# A nanobody against a Sciscionella DUF2505 protein

The target is a DUF2505 domain-containing protein from Sciscionella, and the sequence used may be just one domain of it. The site is a largely nonpolar surface of helices and loops. Every structure and binding effect described here is computed rather than measured.

Target: MARSIEHRTTFSADAKTVHDALVDKQFINAKLAKLGGPHAQLTEHRVDAAATRIHTKHGIPAQKLPGPVRALLGGDLTIVRTEEWRADGDGYRGEISVTVPNAPGALTGTSRITGAQGSSTQELRGEIKVSIPVVGSKVEESVSGHIIKLLDNEAAFLAEWLGSGE

Starting nanobody: QVQLQESGGGVVGPGGSLRLACAFSGRTFNINSIAWFRQTPGEERDFVAAINMRSGYTSYGDFVEGRFTITRDNAKNTVNLQMNFLKPEDTADYYCAAYESLPGGKLKLYWGQGTQVTVSS

This is the structural model for those sequences.
Amino acid sequence: MARSIEHRTTFSADAKTVHDALVDKQFINAKLAKLGGPHAQLTEHRVDAAATRIHTKHGIPAQKLPGPVRALLGGDLTIVRTEEWRADGDGYRGEISVTVPNAPGALTGTSRITGAQGSSTQELRGEIKVSIPVVGSKVEESVSGHIIKLLDNEAAFLAEWLGSGE
Amino acid sequence: QVQLQESGGGVVGPGGSLRLACAFSGRTFNINSIAWFRQTPGEERDFVAAINMRSGYTSYGDFVEGRFTITRDNAKNTVNLQMNFLKPEDTADYYCAAYESLPGGKLKLYWGQGTQVTVSS
């Protein structure tokens, strides 16, 4: 029915530094330009005392989709990503949602950033659900592998960003 | 509200070829994709191939190994499965299925009745 996904990254920066970069407009726009695909954009960035809310769009060209997704969904996809970040003890917690407006797929999850003294860990735990009769589980398996690669690329970009002093 | 009829099954020797056809009728405007599945006795239905009716993108199950080709003929409302280099393990009932697009990005599935393919050893 749904497939669990987990992703963990360690950074040579404390939790506050990692969080502040992840929610920074300049970082988000740089990440979208490099990794976001066609028509990627930051559509909402709102900061208040309790939380930071981030909405982004990402494009996935059909050529980069797994074969079953391409055949069943038929073209380039636009995905909508929502993040809500809050302080959580000595670290940070983000609620993550990814949806596809014209397809039966969604991801929901929680990201946590913890650590001390020049080091931190970001861990995402979530679930992917693809509601396609008969082949949904096969599609979920294929998509989860691609999502892990995307998360690896984003983590590498963040590590590079933090190392450049930006 | 979509009706599917398979044809083209039969008996063939190893290495032979068959061409299956899936004719679909009824409310066909919202048909997103046509797929082929196969089933041997006592097993679940196995994905063979799919084609997107708008874009023409295709996908194949791993066991196909380049031997089958799915094509569409939108003028005739048919989808064909050309099956070459058939092996005894390809013996199965082959089913056509249609995925209809519904509001909210949902897909509804319709099945055909099946056509038997037998590859004699």

Numbering runs sequentially along each chain, without an antibody scheme, and all swaps are in the nanobody. At the start, its CDR1 and CDR2 loops meet the target's helical stretch around Ala71 and Leu72, while CDR3 and the framework cover the target's Ile132 to Val135.

## CDR2 and the target's helix

Step 1 swaps asparagine 52 to arginine and tyrosine 57 to histidine, and the design ranks far lower than the start. In CDR2, Asn52 hydrogen bonds to the backbone of target Ala71, and Tyr57 lies against target Ala62, Arg70 and Gly74. The variant has no reliable pose, so crowding by the long arginine is only a possibility.

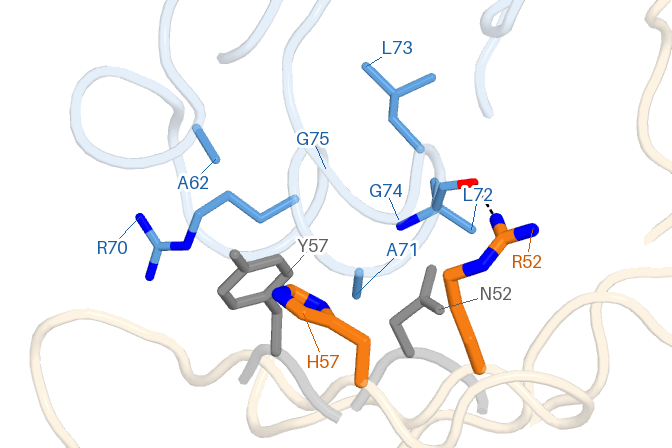
Asparagine 52 to arginine and tyrosine 57 to histidine near target Arg70, Ala71 and Gly74, with old side chains gray, new ones orange and target residues blue. The close-ups each come from a single predicted structure, whose polar contacts are dashed; the description keeps to bonds found in a majority of the models.

Step 2, asparagine 52 to lysine with leucine 107 to tyrosine, comes out far behind in the prediction. No dependable complex emerges. Lysine may suit the helix backbone poorly, or tyrosine may be too bulky where CDR3's Leu107 touches target Ile132.

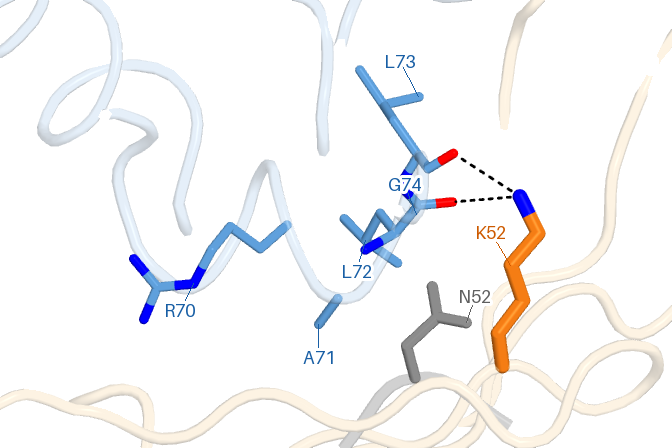
Asparagine 52 to lysine beside target Ala71 and Gly74.

Step 3 changes tyrosine 57 to isoleucine and tyrosine 99 to phenylalanine, which is expected to reduce affinity. Ile57 keeps target Arg70 and Gly74 but loses Ala62. In CDR3, Tyr99 touches target Leu72, Ile132 and Pro133 and hydrogen bonds to the Pro133 backbone. Phe99, lacking the hydroxyl, retains only Leu72, which suggests that this bond positions the ring.

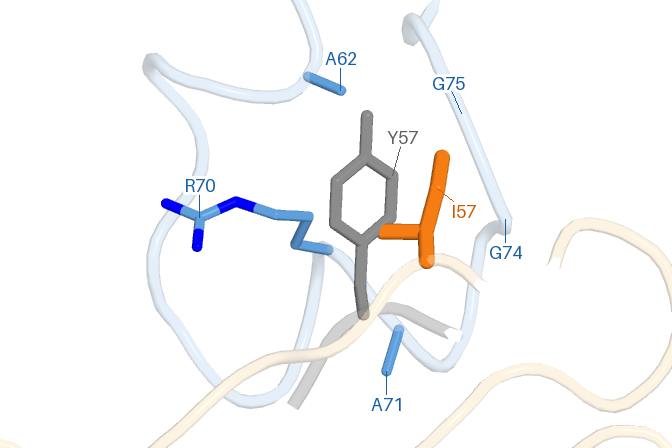
Tyrosine 57 to isoleucine near target Ala62, Arg70 and Gly74.

## CDR1 and CDR3

Step 4 pairs serine 33 to valine with leucine 107 to lysine, and is far inferior by the score. CDR1's Ser33 hydrogen bonds to the backbone of target Ala71, which a valine side chain cannot do, and lysine brings charge to a nonpolar contact. With no trustworthy pose, either could be responsible.

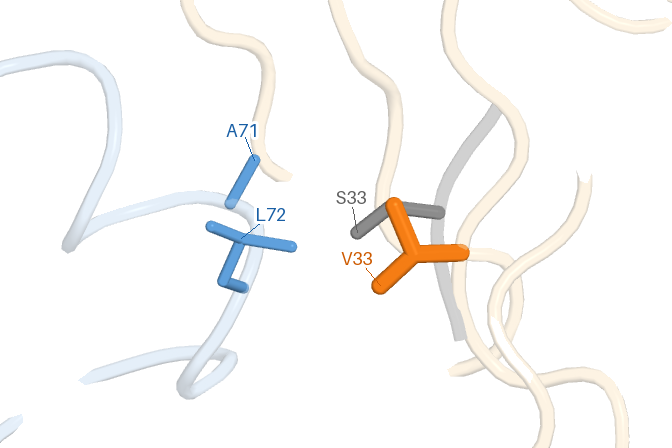
Serine 33 to valine beside target Ala71 and Leu72.

Step 5, isoleucine 31 to leucine and leucine 102 to glycine, ranks about level with the start and is not kept. Neither position, in CDR1 and CDR3 respectively, touches the target steadily before or after. Binder Asn32 and Ser33 lose their hydrogen bonds to the helix, yet the ranking hardly responds.

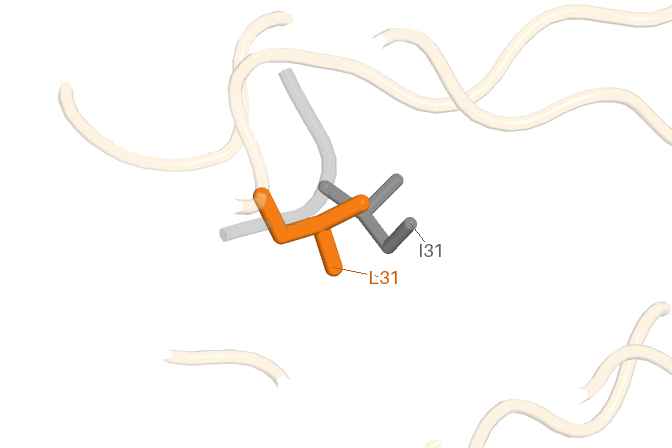
Isoleucine 31 to leucine, with no target residue close enough to draw.

## The helix face and the Pro133 loop

Step 6 swaps asparagine 52 to histidine and serine 59 to glycine, and comes out ahead in the prediction. His52 bonds to target Ala71 backbone to backbone and adds contact with target Leu73. In CDR2, Ser59 rested on target Gly67, whereas Gly59 only grazes it. Binder Phe47 now reaches target Pro68 and binder Tyr57 reaches target Gly75, so removing a side chain may let the surfaces settle closer. Both swaps carry forward into the best design so far.

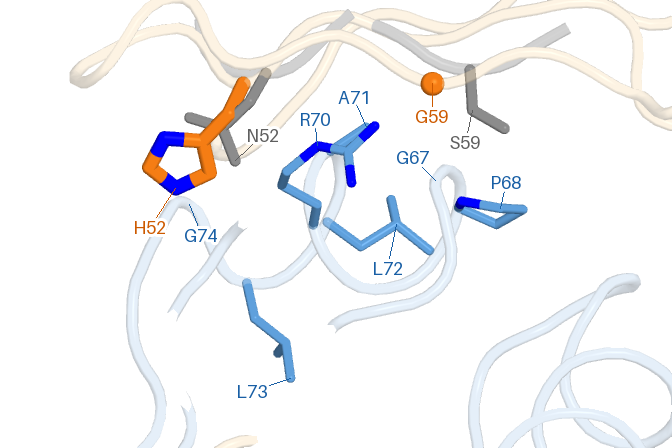
Asparagine 52 to histidine and serine 59 to glycine along target Gly67, Pro68 and Ala71 to Gly74.

In step 7, leucine 107 to histidine and leucine 109 to isoleucine give what is expected to be a weaker binder than the best design so far. His107 trades target Ile132 for Pro133, while CDR3's position 109 stays on Pro133. Losing the nonpolar pairing with Ile132 is a plausible cost.

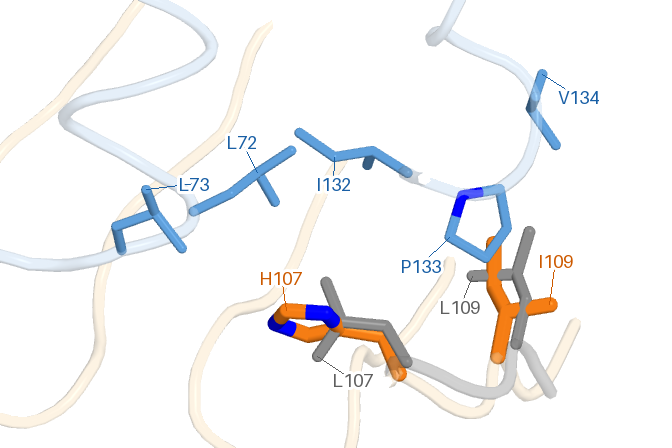
Leucine 107 to histidine and leucine 109 to isoleucine near target Ile132, Pro133 and Val134.

Step 8, histidine 52 to valine with glycine 59 to glutamine, ranks much lower. The complex cannot be placed with confidence. Branched valine may fit poorly against target Ala71, and glutamine adds bulk beside target Gly67.

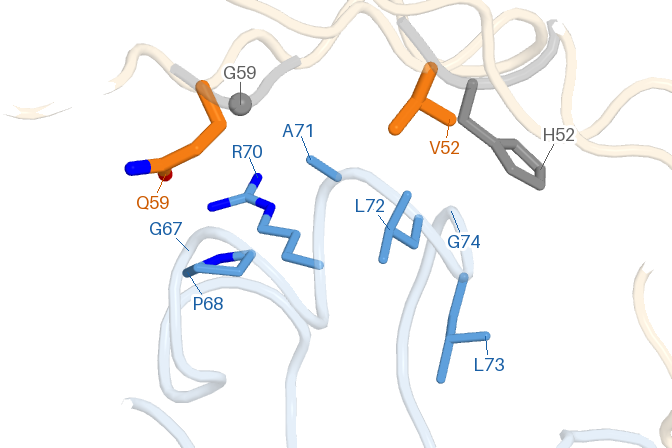
Histidine 52 to valine and glycine 59 to glutamine facing target Gly67, Ala71 and Gly74.

Step 9 makes tyrosine 99 to glycine and glycine 105 to alanine, and is expected to reduce affinity sharply. Gly99 gives up all of the tyrosine's steady contacts, and binder Asn32 loses its bond to target Leu72. In CDR3, Ala105 firms up a faint contact with target Asn102 and Ala103, apparently too little to make up for the ring.

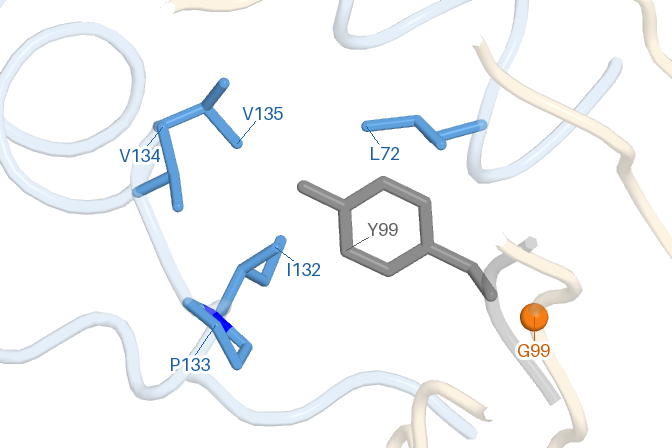
Tyrosine 99 to glycine near target Leu72, Ile132 and Pro133.

With serine 33 to glycine and leucine 109 to serine, step 10 is inferior by the score. Gly33 loses the hydrogen bond to target Ala71 and only brushes Leu72. Ser109 still touches target Pro133, but probably covers less of its nonpolar ring.

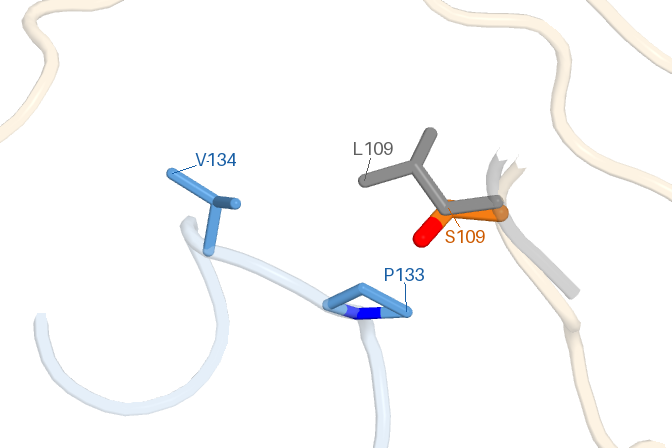
Leucine 109 to serine beside target Pro133 and Val134.

## Position 99 and the helix contacts

Step 11, asparagine 32 to tyrosine and tyrosine 99 to arginine, falls far behind in the prediction. The original side chains hydrogen bond to the backbones of target Leu72 and Pro133, respectively. The variant has no credible pose, perhaps because both anchors are disturbed at once.

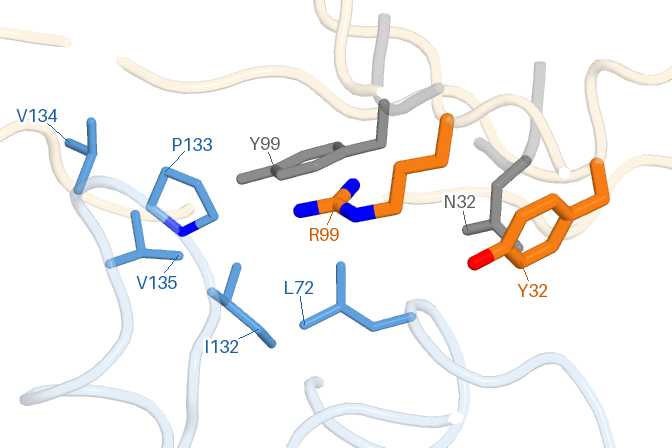
Tyrosine 99 to arginine and asparagine 32 to tyrosine near target Leu72 and Pro133.

Step 12 combines glycine 59 to arginine with tyrosine 99 to valine, and ranks far lower. Again the pose is unresolved. Valine has neither the reach nor the hydroxyl to bond with target Pro133, and arginine may crowd the helix.

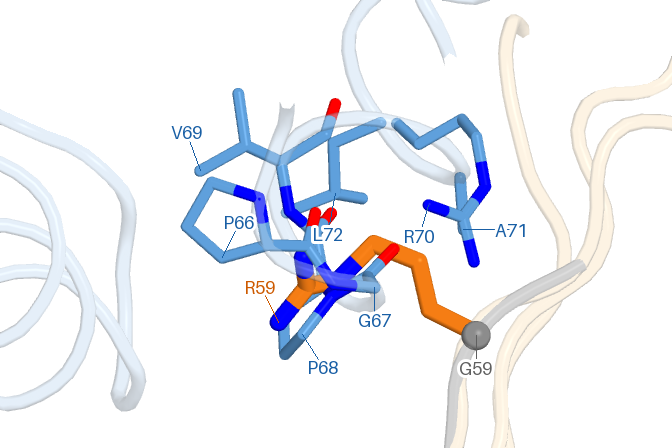
Glycine 59 to arginine, laid onto the earlier design's pose, near target Gly67, Pro68 and Ala71.

Tyrosine 57 to threonine and tyrosine 99 to glutamate, in step 13, yield what is expected to be a much weaker binder. No reliable arrangement is found. Both rings that lay against the target are gone, and glutamate would put a charge near the target's nonpolar Leu72 and Ile132.

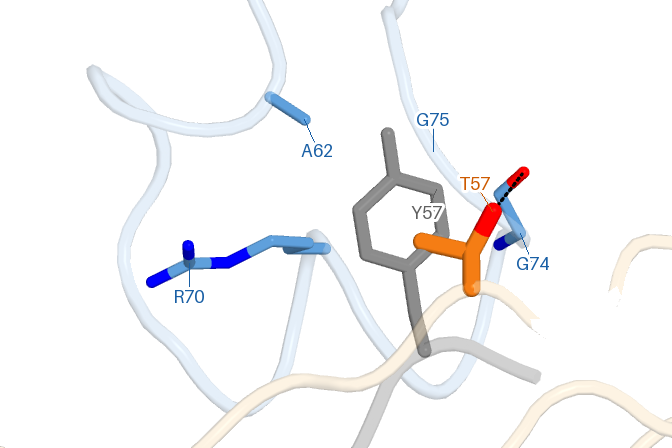
Tyrosine 57 to threonine near target Ala62, Arg70, Gly74 and Gly75.

## CDR2 and the Asn102 loop

Step 14 swaps histidine 52 to asparagine and glycine 105 to lysine, and is superior by the score. The restored Asn52 gives up contact with target Leu73 but hydrogen bonds to the backbones of both Ala71 and Leu72. Where glycine hardly met the target, Lys105 lies along target Asn102 and Ala103 and bonds to the Val100 backbone. Binder Leu107 also gains target Leu72, although binder Ser33 loses its bond to target Ala71. The new foothold plausibly helps, but neither swap is tested alone. Both carry forward into the best design so far.

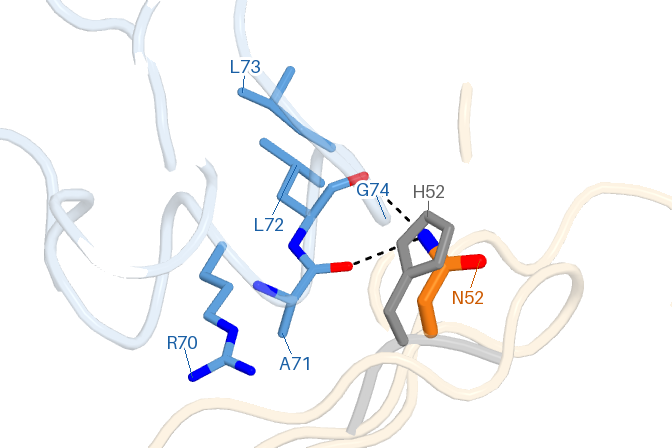
Histidine 52 to asparagine beside target Ala71, Leu72 and Gly74.

Step 15, tyrosine 57 to aspartate and leucine 107 to serine, ranks well below the best design so far. The pose shifts, and Asp57 leaves target Gly74 and Gly75, scarcely meeting Arg70 despite their opposite charges. Leu107 had touched target Leu72, Pro104, Ile132 and Pro133, whereas Ser107 only bonds to the target's Asn102 backbone. That bond seems a poor trade for nonpolar packing.

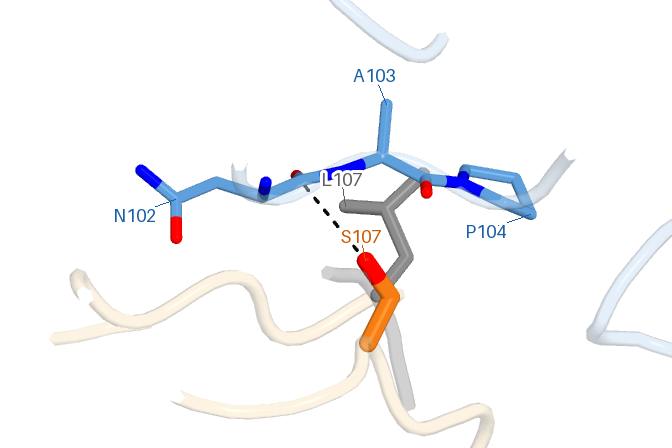
Leucine 107 to serine near target Asn102, Ala103 and Pro104, with the old binder laid onto the new pose.

Step 16 changes asparagine 52 to aspartate and glycine 59 to serine, and is expected to reduce affinity greatly. Asp52 touches target Ala71 but loses both backbone bonds, probably because a carboxylate cannot donate to carbonyl oxygens as an amide can. Ser59 returns to target Gly67, while binder Phe47 loses that contact and binder Asn32 lets go of target Leu72.

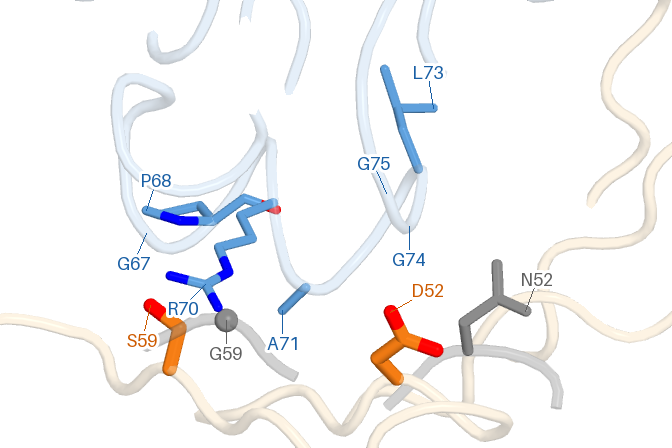
Asparagine 52 to aspartate and glycine 59 to serine near target Gly67, Ala71 and Gly74.

## What the target wants from a binder

The best design overall comes from step 14 and differs from the start only by serine 59 to glycine and glycine 105 to lysine. It ranks far higher than the start, with a moderately confident predicted interface.

Final nanobody: QVQLQESGGGVVGPGGSLRLACAFSGRTFNINSIAWFRQTPGEERDFVAAINMRSGYTGYGDFVEGRFTITRDNAKNTVNLQMNFLKPEDTADYYCAAYESLPGKKLKLYWGQGTQVTVSS

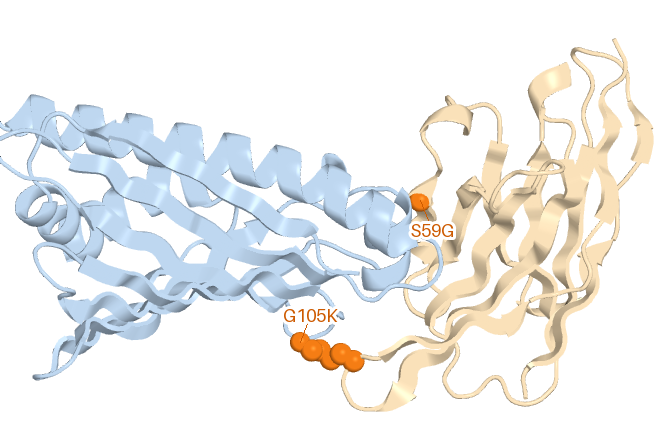
The final complex, with the target pale blue, the binder pale orange and side chains that differ from the start as orange spheres.

Because swaps come in pairs, preferences at single positions are inferences. Along the target's helix, the predictions favor compact, neutral hydrogen bonders: binder Asn32 and Asn52 hold the backbone around target Ala71 and Leu72, and histidine also serves at 52. They favor keeping binder Ser33, a flat Tyr57 over target Gly74 and Gly75, and glycine at 59.

At the target's Ile132 to Val135, the predictions favor nonpolar cover from binder Leu107 and Leu109, supported by the untested framework residues Phe37, Phe47 and Trp111. Binder Tyr99 supplies both a ring and a bond to target Pro133, and every design replacing it ranks lower. At the edges, binder Lys105 reaches the target's Val100 backbone, and binder Asp46 forms a modelled salt bridge with target Lys138.

The predictions argue against charge at binder position 52, long side chains at 59, giving up either Tyr57 or Tyr99, and polar replacements for Leu107.